The starting design is a 66-residue minibinder with three helices, and it has no well-defined position on its target, a bacterial toxin of the BrnT family. All structures and binding effects described here come from computation, and none was measured.

Target sequence: MDRLTGITGFQWDEGNLSKNPGKHGVANSESEDIFFNEPLIVADDMKHSGIERRWFALGKTNAERRLFVVFTIRKDKIRIISSRDMNRKEQNSYEKAEKNSSGIQD

Starting design: QERGVARAYNEMKRIARRYKANGDDGYLSELYRVRREARRAAPDPDEARVLDALFDILIEKAKRRQ

Computed backbone of the complex, before any changes:
């Protein structure tokens, strides 16, 4: 089986391979998509950073699905922890970023 | 005053967008400089690793066909 994304930039193992597809209906490739599409909002997830620091990202899949993704870094790669559709507040923030990235931000 | 990964990444995105639009090697050089400065300013190794990972993705994307 070709692990097309597990070696390049992303870290997958038994602990996260089936979590998001099963729970939220988000394919692992969709979670990876958002890091390659614009806009991408990244912020420190201080609220949930316990033993291991976490960040969250807001982004779009190749099919324009808008996701909220929590990730950390393992072995110098992005490890997806949680991935789900954006809620309304997150979508509002993302739409502002889309307007900024589609034109001269001034 | 801590800016964190979000600010550094946003600066890199702005420069990468200009590189993609223009293809100017000056913008590419500027992108690498901003990454170096952001890494130097990173307060801990985890932040530096996130910046490196995001930078690699951003560079790959910026070099894709326009």
């Amino acid at each position: 089986m070709d692990r097309l994304t597990g070696i390049t930039g992303f870290q997958w193992d038994e602990g996260n391979l089936s979590k998001n597809p099963g729970k939220h209906g988000v394919a692992n490739s969709e979670s990876e998509d958002i890091f390659f599409n614009e806009p991408l909002i990244v912020a420190d997830d201080m609220k949930h950073s316990g033993i291991e620091r976490r960040w969250f990202a807001l982004g779009k899949t190749n099919a324009e699905r808008r996701l909220f993704v929590v990730f950390t870094i393992r072995k110098d790669k992005i490890r997806i922890i949680s991935s789900r559709d954006m809620n309304r507040k997150e979508q509002n923030s993302y739409e502002k970023a889309e307007k900024n990235s589609s034109g001269i931000q001034d | 005053q801590e800016r964190g990964v979000a600010r550094a990444y946003n600066e890199m995105k702005r420069i990468a967008r200009r590189y993609k639009a223009n293809g100017d090697d000056g913008y590419l050089s500027e992108l690498y400089r901003v990454r170096r400065e952001a890494r130097r300013a990173a307060p801990d190794p985890d932040e530096a690793r996130v910046l490196d990972a995001l930078f690699d993705i951003l560079i790959e994307k910026a070099k894709r066909r326009q």

Substitutions are always in the binder, and target residues are identified as such. Each new design is made from, and compared with, the best so far, called the working design.

What does K13L, in helix 1, do to the starting design?

Result: It is predicted to strengthen binding greatly. The binder now settles into a defined pose, with L13 against target F36 and E38. Leucine probably covers the aromatic ring better than lysine, whose charged tip favors water. K13L is carried forward.

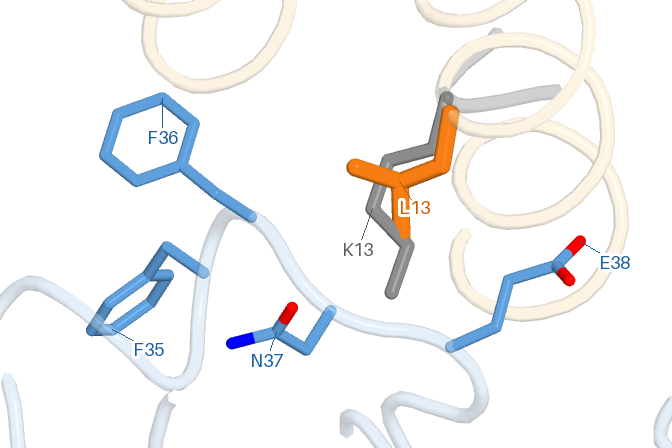
K13L beside target F35, F36, N37 and E38, with the old binder overlaid on the new pose, the old side chain gray, the new one orange and target residues blue. The close-ups each come from a single predicted structure, whose polar contacts are dashed; only those that persist from model to model count as bonds in the text.

How does V50W+R64N, both in helix 3, compare?

Result: This design ranks worse and is dropped. V50 rests on target W55, F71 and I73, and tryptophan extends that reach to target V42 and I78. However, N64 loses the contact arginine makes with target G6, binder I57 leaves target F35 and I78, and binder E60 leaves target I7. The large ring may lever the helix out of place, though the two substitutions are not tested separately.

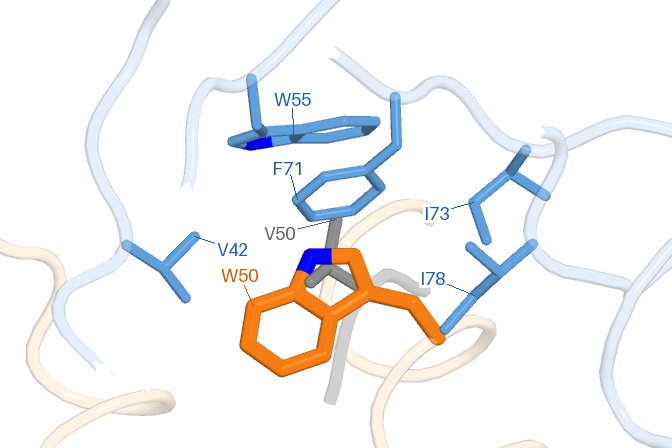
V50W among target V42, W55, F71, I73 and I78.

What follows from A53K+E60A, also in helix 3?

Result: The pair is predicted to be strongly deleterious and is discarded. Where A53 only grazes the target, K53 lies against target I73 and D76 and hydrogen-bonds to the latter's backbone. Alanine at 60, though, gives up packing with target I7 and T8, along with hydrogen bonds to target T8 and the backbone of target T8 and G9. Losing that polar anchor plausibly outweighs the gain.

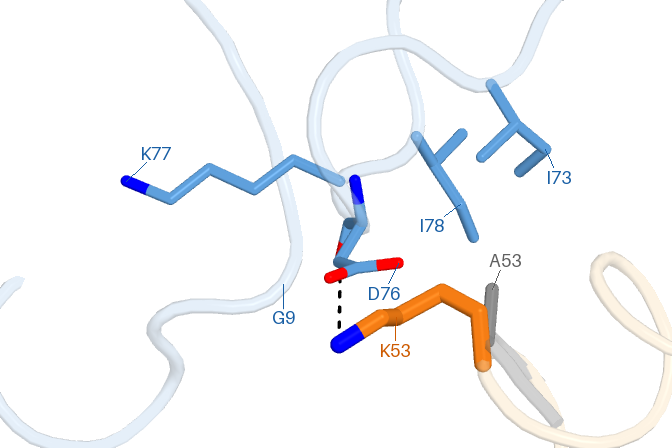
A53K with target I73, D76, K77 and I78.

What happens with N10I+R17T in helix 1?

Result: The design ranks far worse and is not kept. In the working design, N10 touches target P39 and hydrogen-bonds to the backbone of target L40, while R17 forms a salt bridge with target E38. With both replaced, the binder has no reliable pose. Isoleucine's side chain cannot hydrogen-bond and threonine is short and uncharged, so either loss could be responsible.

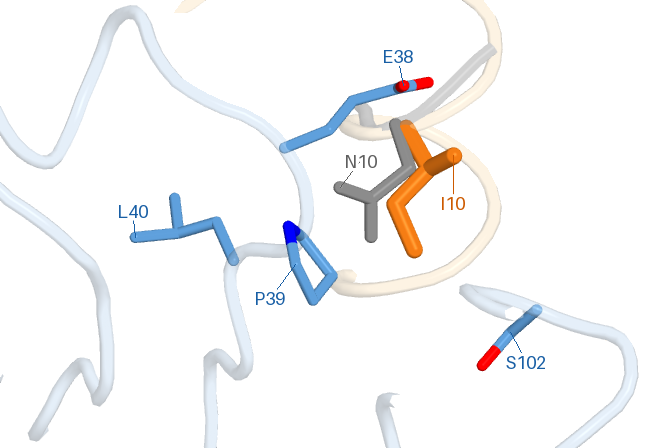
N10I near target E38, P39 and L40, with the variant overlaid on the earlier design's pose.

How does the binder respond to E2S+R64A, near its two ends?

Result: The pair is predicted to be neutral, and the working design stands. E2, in the opening loop, has no lasting contact, whereas S2 meets target A43 and W55 and hydrogen-bonds to the backbone of target D44. A64 loses the contact with target G6. The changes may cancel, or both may matter little.

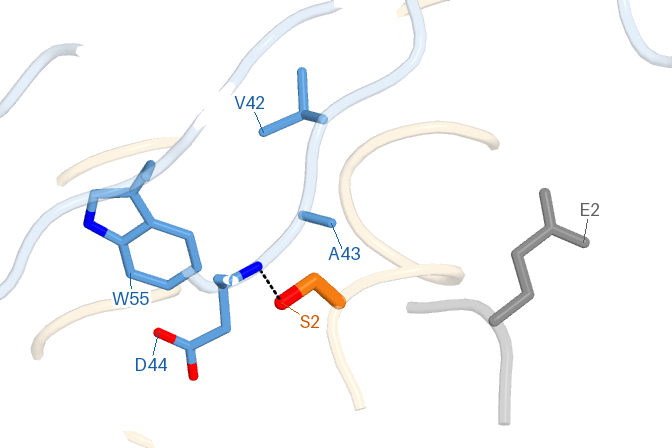
E2S near target V42, A43, D44 and W55, with the old binder overlaid on the new pose.

What is the effect of A6W+R17I in helix 1?

Result: It is predicted to weaken binding and is set aside. A6 only skims target L40, I41 and V42, while W6 presses on target V42 and F71. I17 merely brushes target E38, without the salt bridge. The pose shifts: binder V50 trades target F71 for target I78, and binder I57 leaves target F35. Both the ring's bulk and the missing charge could contribute.

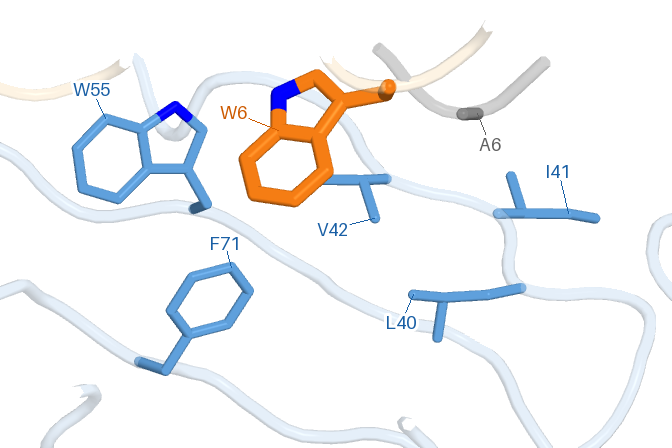
A6W with target L40, I41, V42, W55 and F71.

How does L13T, in helix 1, fare?

Result: It ranks worse, so leucine stays. Threonine still reaches target F36 and E38 and adds target N37, but binder Y9 loses its hydrogen bond to the backbone of target F35 and its contact with target L40. Taken with the original lysine, this suggests that position 13 prefers a sizeable, fully nonpolar side chain. Touching more residues need not mean fitting better.

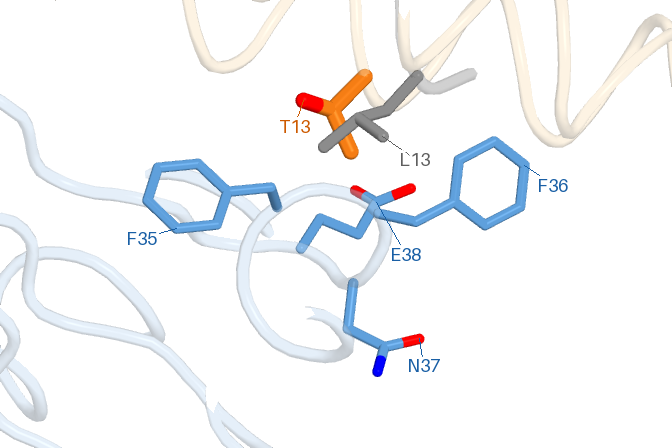
L13T beside target F35, F36, N37 and E38.

What does R49H+L58Y do in helix 3?

Result: Predicted binding weakens sharply, and the pair is rejected. Position 49 only grazes target I73 with either side chain. Y58 turns leucine's faint contact with target F36 into a firm one and hydrogen-bonds to the backbone of target F35. Yet binder I57 loses target I7, and binder E60 loses its hydrogen bonds to target T8. The tyrosine may gain its contacts by displacing its neighbors.

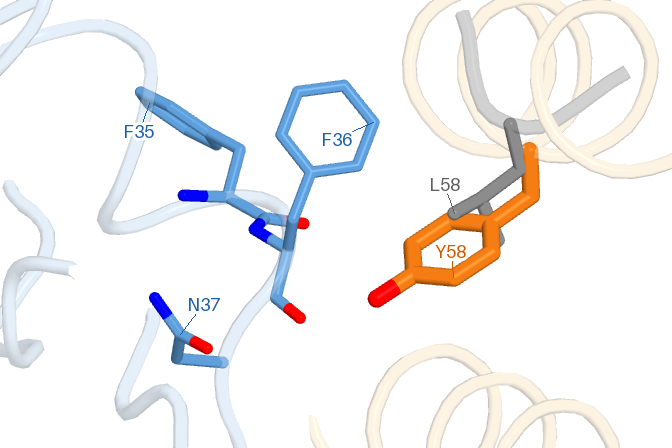
L58Y with target F35, F36 and N37.

What comes of E60D+R64K, which preserves both charges in helix 3?

Result: The pair is predicted to be deleterious and is not adopted. D60 hardly reaches target T8, losing glutamate's hydrogen bonds, and K64 makes no lasting contact where arginine meets target G6. Since R64A was tolerated alongside E2S, position 60 is the likelier cause. Aspartate is one carbon shorter, and reach seems to matter here.

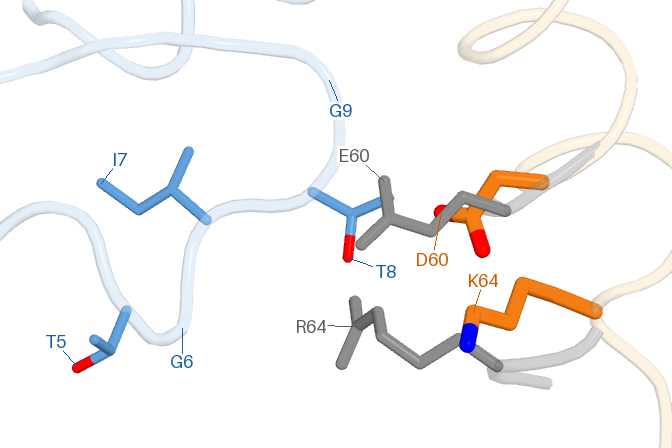
E60D+R64K beside target T5, G6, I7, T8 and G9.

Where does D46Q+R49Y, early in helix 3, rank?

Result: It ranks far worse than the working design, which is retained. The binder no longer finds a dependable pose. D46 had leaned on target R53 and formed a salt bridge with it, which neutral glutamine cannot do. R49 had only slight contact with target I73. The lost charge pair is a reasonable suspect, but the tyrosine may share the blame.

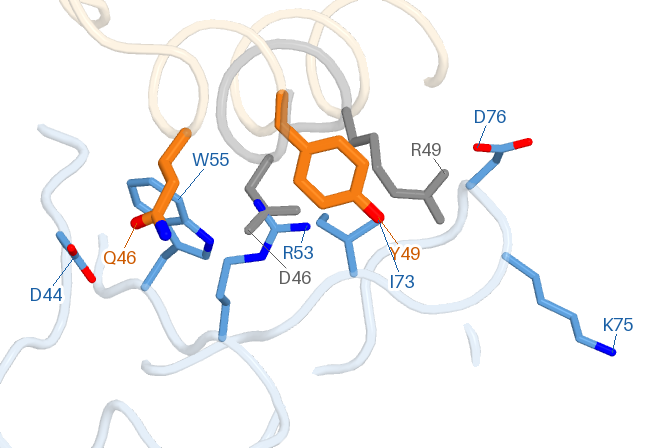
D46Q+R49Y with target D44, R53, W55, I73, K75 and D76.

What about R14N+R64E, in helices 1 and 3?

Result: The ranking is essentially unchanged, and neither substitution is kept. N14 only brushes target E38, against which R14 had rested, and E64 loses the contact with target G6. Both arginines appear dispensable in this setting, even with the charge at 64 reversed.

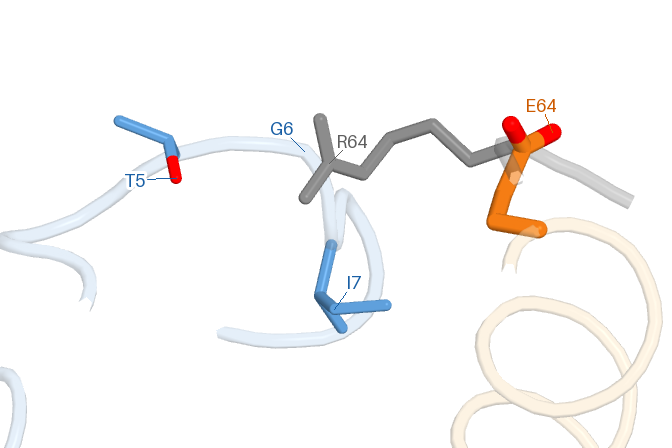
R64E near target T5, G6 and I7.

What does R3E do in the opening loop?

Result: It is predicted to be neutral, so R3 remains. Neither arginine nor glutamate holds a lasting contact with the target in this comparison, which probably explains why reversing the charge matters so little.

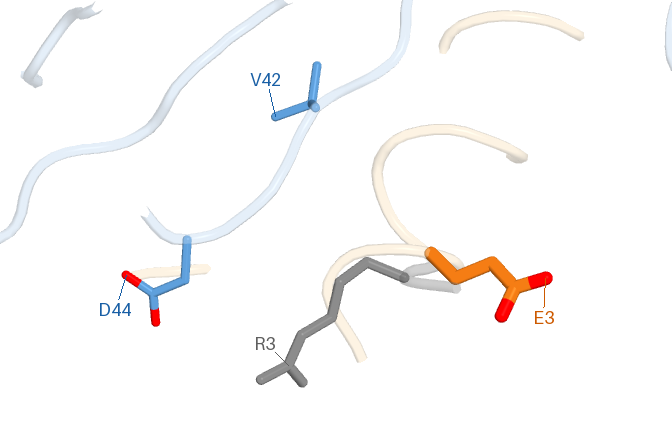
R3E near target V42 and D44.

How does L58A, in helix 3, affect the design?

Result: It is predicted to be strongly deleterious and is discarded. Both leucine and alanine only graze target F36, so direct contact does not explain the drop. Nearby, binder I57 loses target I7 and F35, and binder E60 loses its hydrogen bond to the backbone of target T8. The tyrosine-containing design showed similar losses, suggesting that leucine is the size needed to keep this stretch of helix seated.

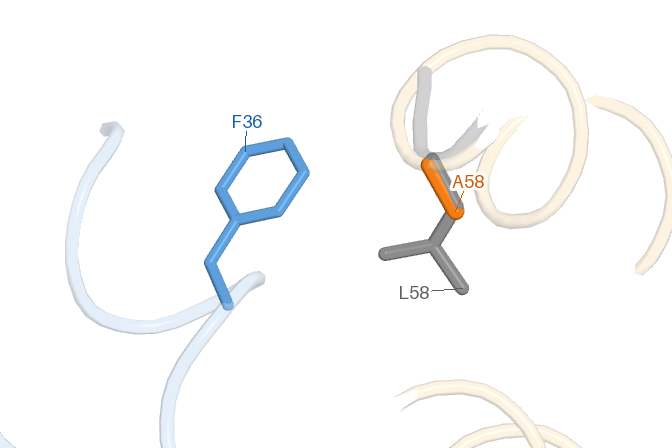
L58A beside target F36.

What happens when A6I+V50L alters helices 1 and 3 together?

Result: The pair is predicted to be beneficial and joins K13L in the working design. I6 makes solid contact with target V42, which alanine only skimmed. L50 keeps target W55 and F71 but releases target I73, now met by binder A53. Binder E47 also gains a salt bridge with target R53. Modest aliphatic growth seems to suit this nonpolar strand surface better than the tryptophans tried earlier, although neither substitution can be credited alone.

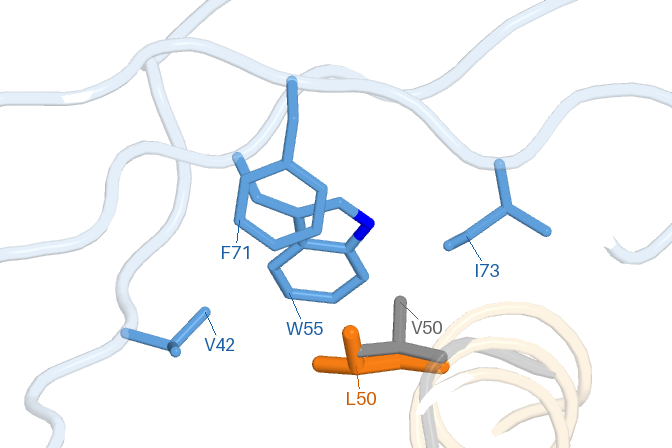
V50L among target V42, W55, F71 and I73.

How does E47K+I57V, in helix 3, compare with this working design?

Result: It ranks worse and is dropped. E47 pairs with target R53 and rests on target W55, whereas K47 puts a positive charge beside that arginine. The smaller V57 retains target I7, G9, F10, F36 and I78 but loses target F35. Binder R3 also loses a salt bridge with target D44 that is present in the working design. Repulsion and looser packing are both plausible costs.

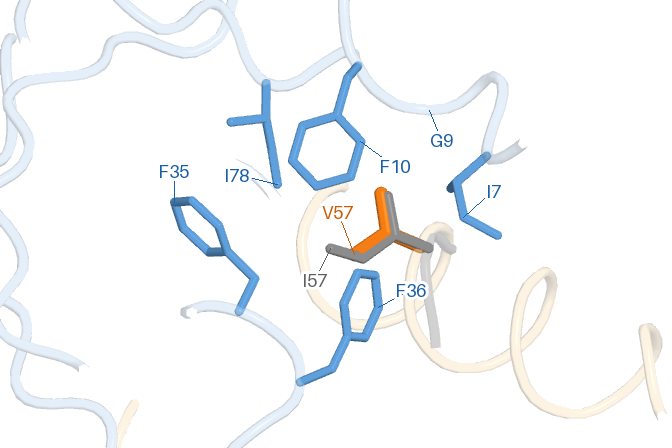
I57V among target I7, G9, F10, F35, F36 and I78.

What is the effect of N22T+S29R, in helices 1 and 2?

Result: It is predicted to strengthen binding, and both substitutions are carried forward. Neither position holds a lasting contact with the target before or after, so the contacts offer no explanation. An effect on the binder's own fold or overall charge is possible.

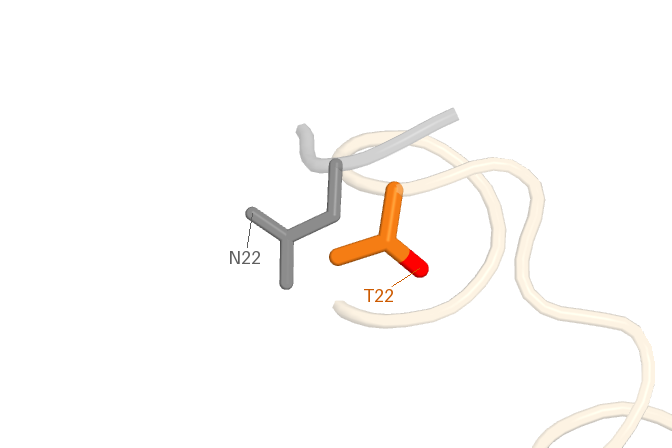
N22T, with no target residue near enough to be drawn.

What does L54Q do in the middle of helix 3?

Result: This design ranks far worse, and L54 stays. Leucine lies against target F35, and with glutamine the binder loses its defined pose altogether. The side chains are similar in size, so the likely problem is a polar amide placed against an aromatic ring, with no partner to replace the water it would shed.

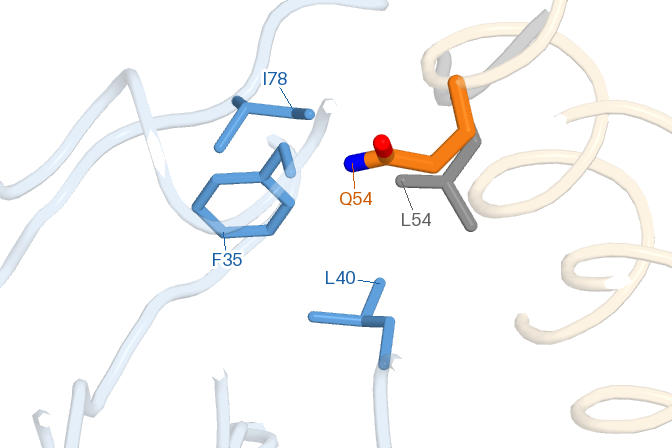
L54Q near target F35, L40 and I78, with the variant overlaid on the earlier design's pose.

How does the design respond to E47Y+I57Y in helix 3?

Result: The pair is predicted to be strongly deleterious and is rejected. Y47 keeps target W55 but forfeits the salt bridge with target R53. Y57 contacts target F10, F35 and F36 while losing target I7, G9 and I78. The pose shifts, bringing binder R17 and K20 onto target F36 and breaking binder E60's hydrogen bond to the backbone of target T8. Tyrosine may be too large for the space isoleucine fills.

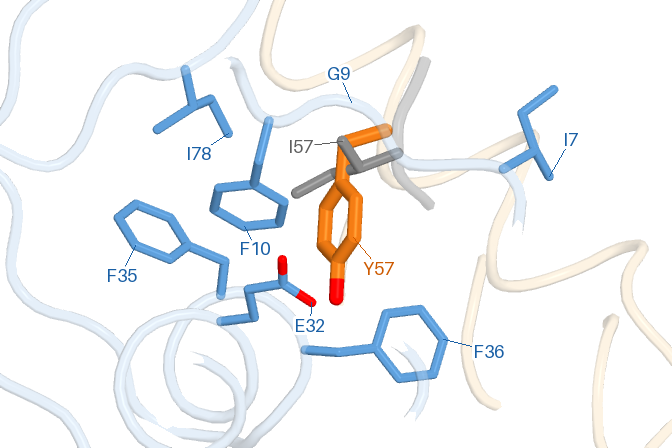
I57Y among target I7, G9, F10, F35, F36 and I78.

What follows from I57Y+E60V, also in helix 3?

Result: Predicted binding is much weaker, and the working design is unchanged. Y57 again loses target I7, G9 and I78. V60 gives up glutamate's packing on target I7 and T8 and its hydrogen bonds to the latter, while binder K61 and R64 also leave target I7. New contacts from binder R17 to target F36 and N37 evidently do not compensate. Both substitutions probably loosen the hold on the target's N-terminal loop.

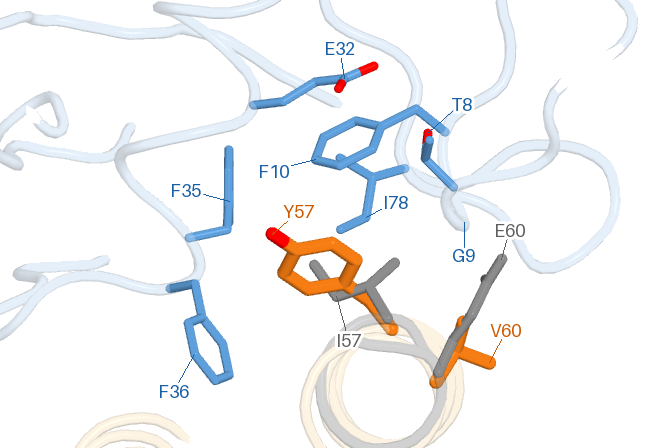
I57Y+E60V with target T8, G9, F10, F35, F36 and I78.

The best design overall carries A6I+K13L+N22T+S29R+V50L. It ranks far better than the start and has a confidently predicted interface.

Final design: QERGVIRAYNEMLRIARRYKATGDDGYLRELYRVRREARRAAPDPDEARLLDALFDILIEKAKRRQ

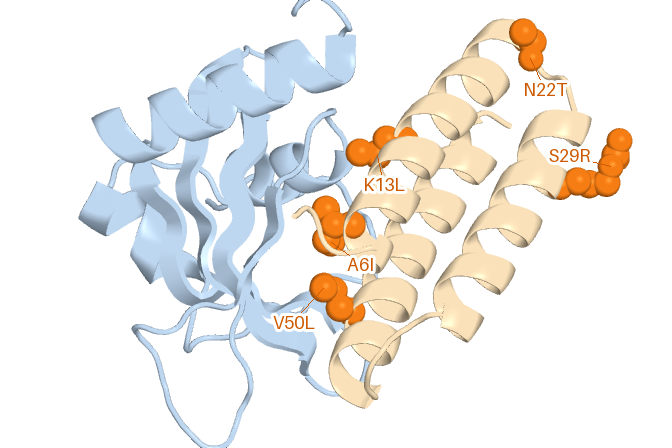
The whole final complex, with the target pale blue, the binder pale orange and the side chains that differ from the start shown as orange spheres.

The predictions favor a nonpolar center formed by helices 1 and 3. The clearest single preferences are leucine at 13 against target F36, leucine at 54 against target F35, and leucine at 58, which seems to support its neighbors. Isoleucine at 57 spans target I7, G9, F10, F35, F36 and I78, and every design replacing it ranks worse, though each has another substitution too. Medium aliphatic side chains at 6 and 50 are favored together over target V42, W55 and F71.

Around that center, the predictions favor matched polar partners. Binder D46 and E47, joined by binder D44, offer negative charge to target R53, and binder R17 offers positive charge to target E38. Binder Y9 and N10 hydrogen-bond to the backbone of target F35 and L40, respectively, while position 60 appears to need glutamate's length to bond with target T8. Support for these polar roles comes from modelled contacts and paired substitutions, so it is less direct. Positions 2, 3, 14 and 64 look more forgiving, and T22 with R29 is favored for reasons that remain unclear.

The predictions argue against polar side chains at 13 or 54, shrinking 58, shortening 60 and placing positive charge beside target R53. Designs with large aromatics at 6, 50, 57 or 58 also rank worse, often gaining local contacts while losing others elsewhere.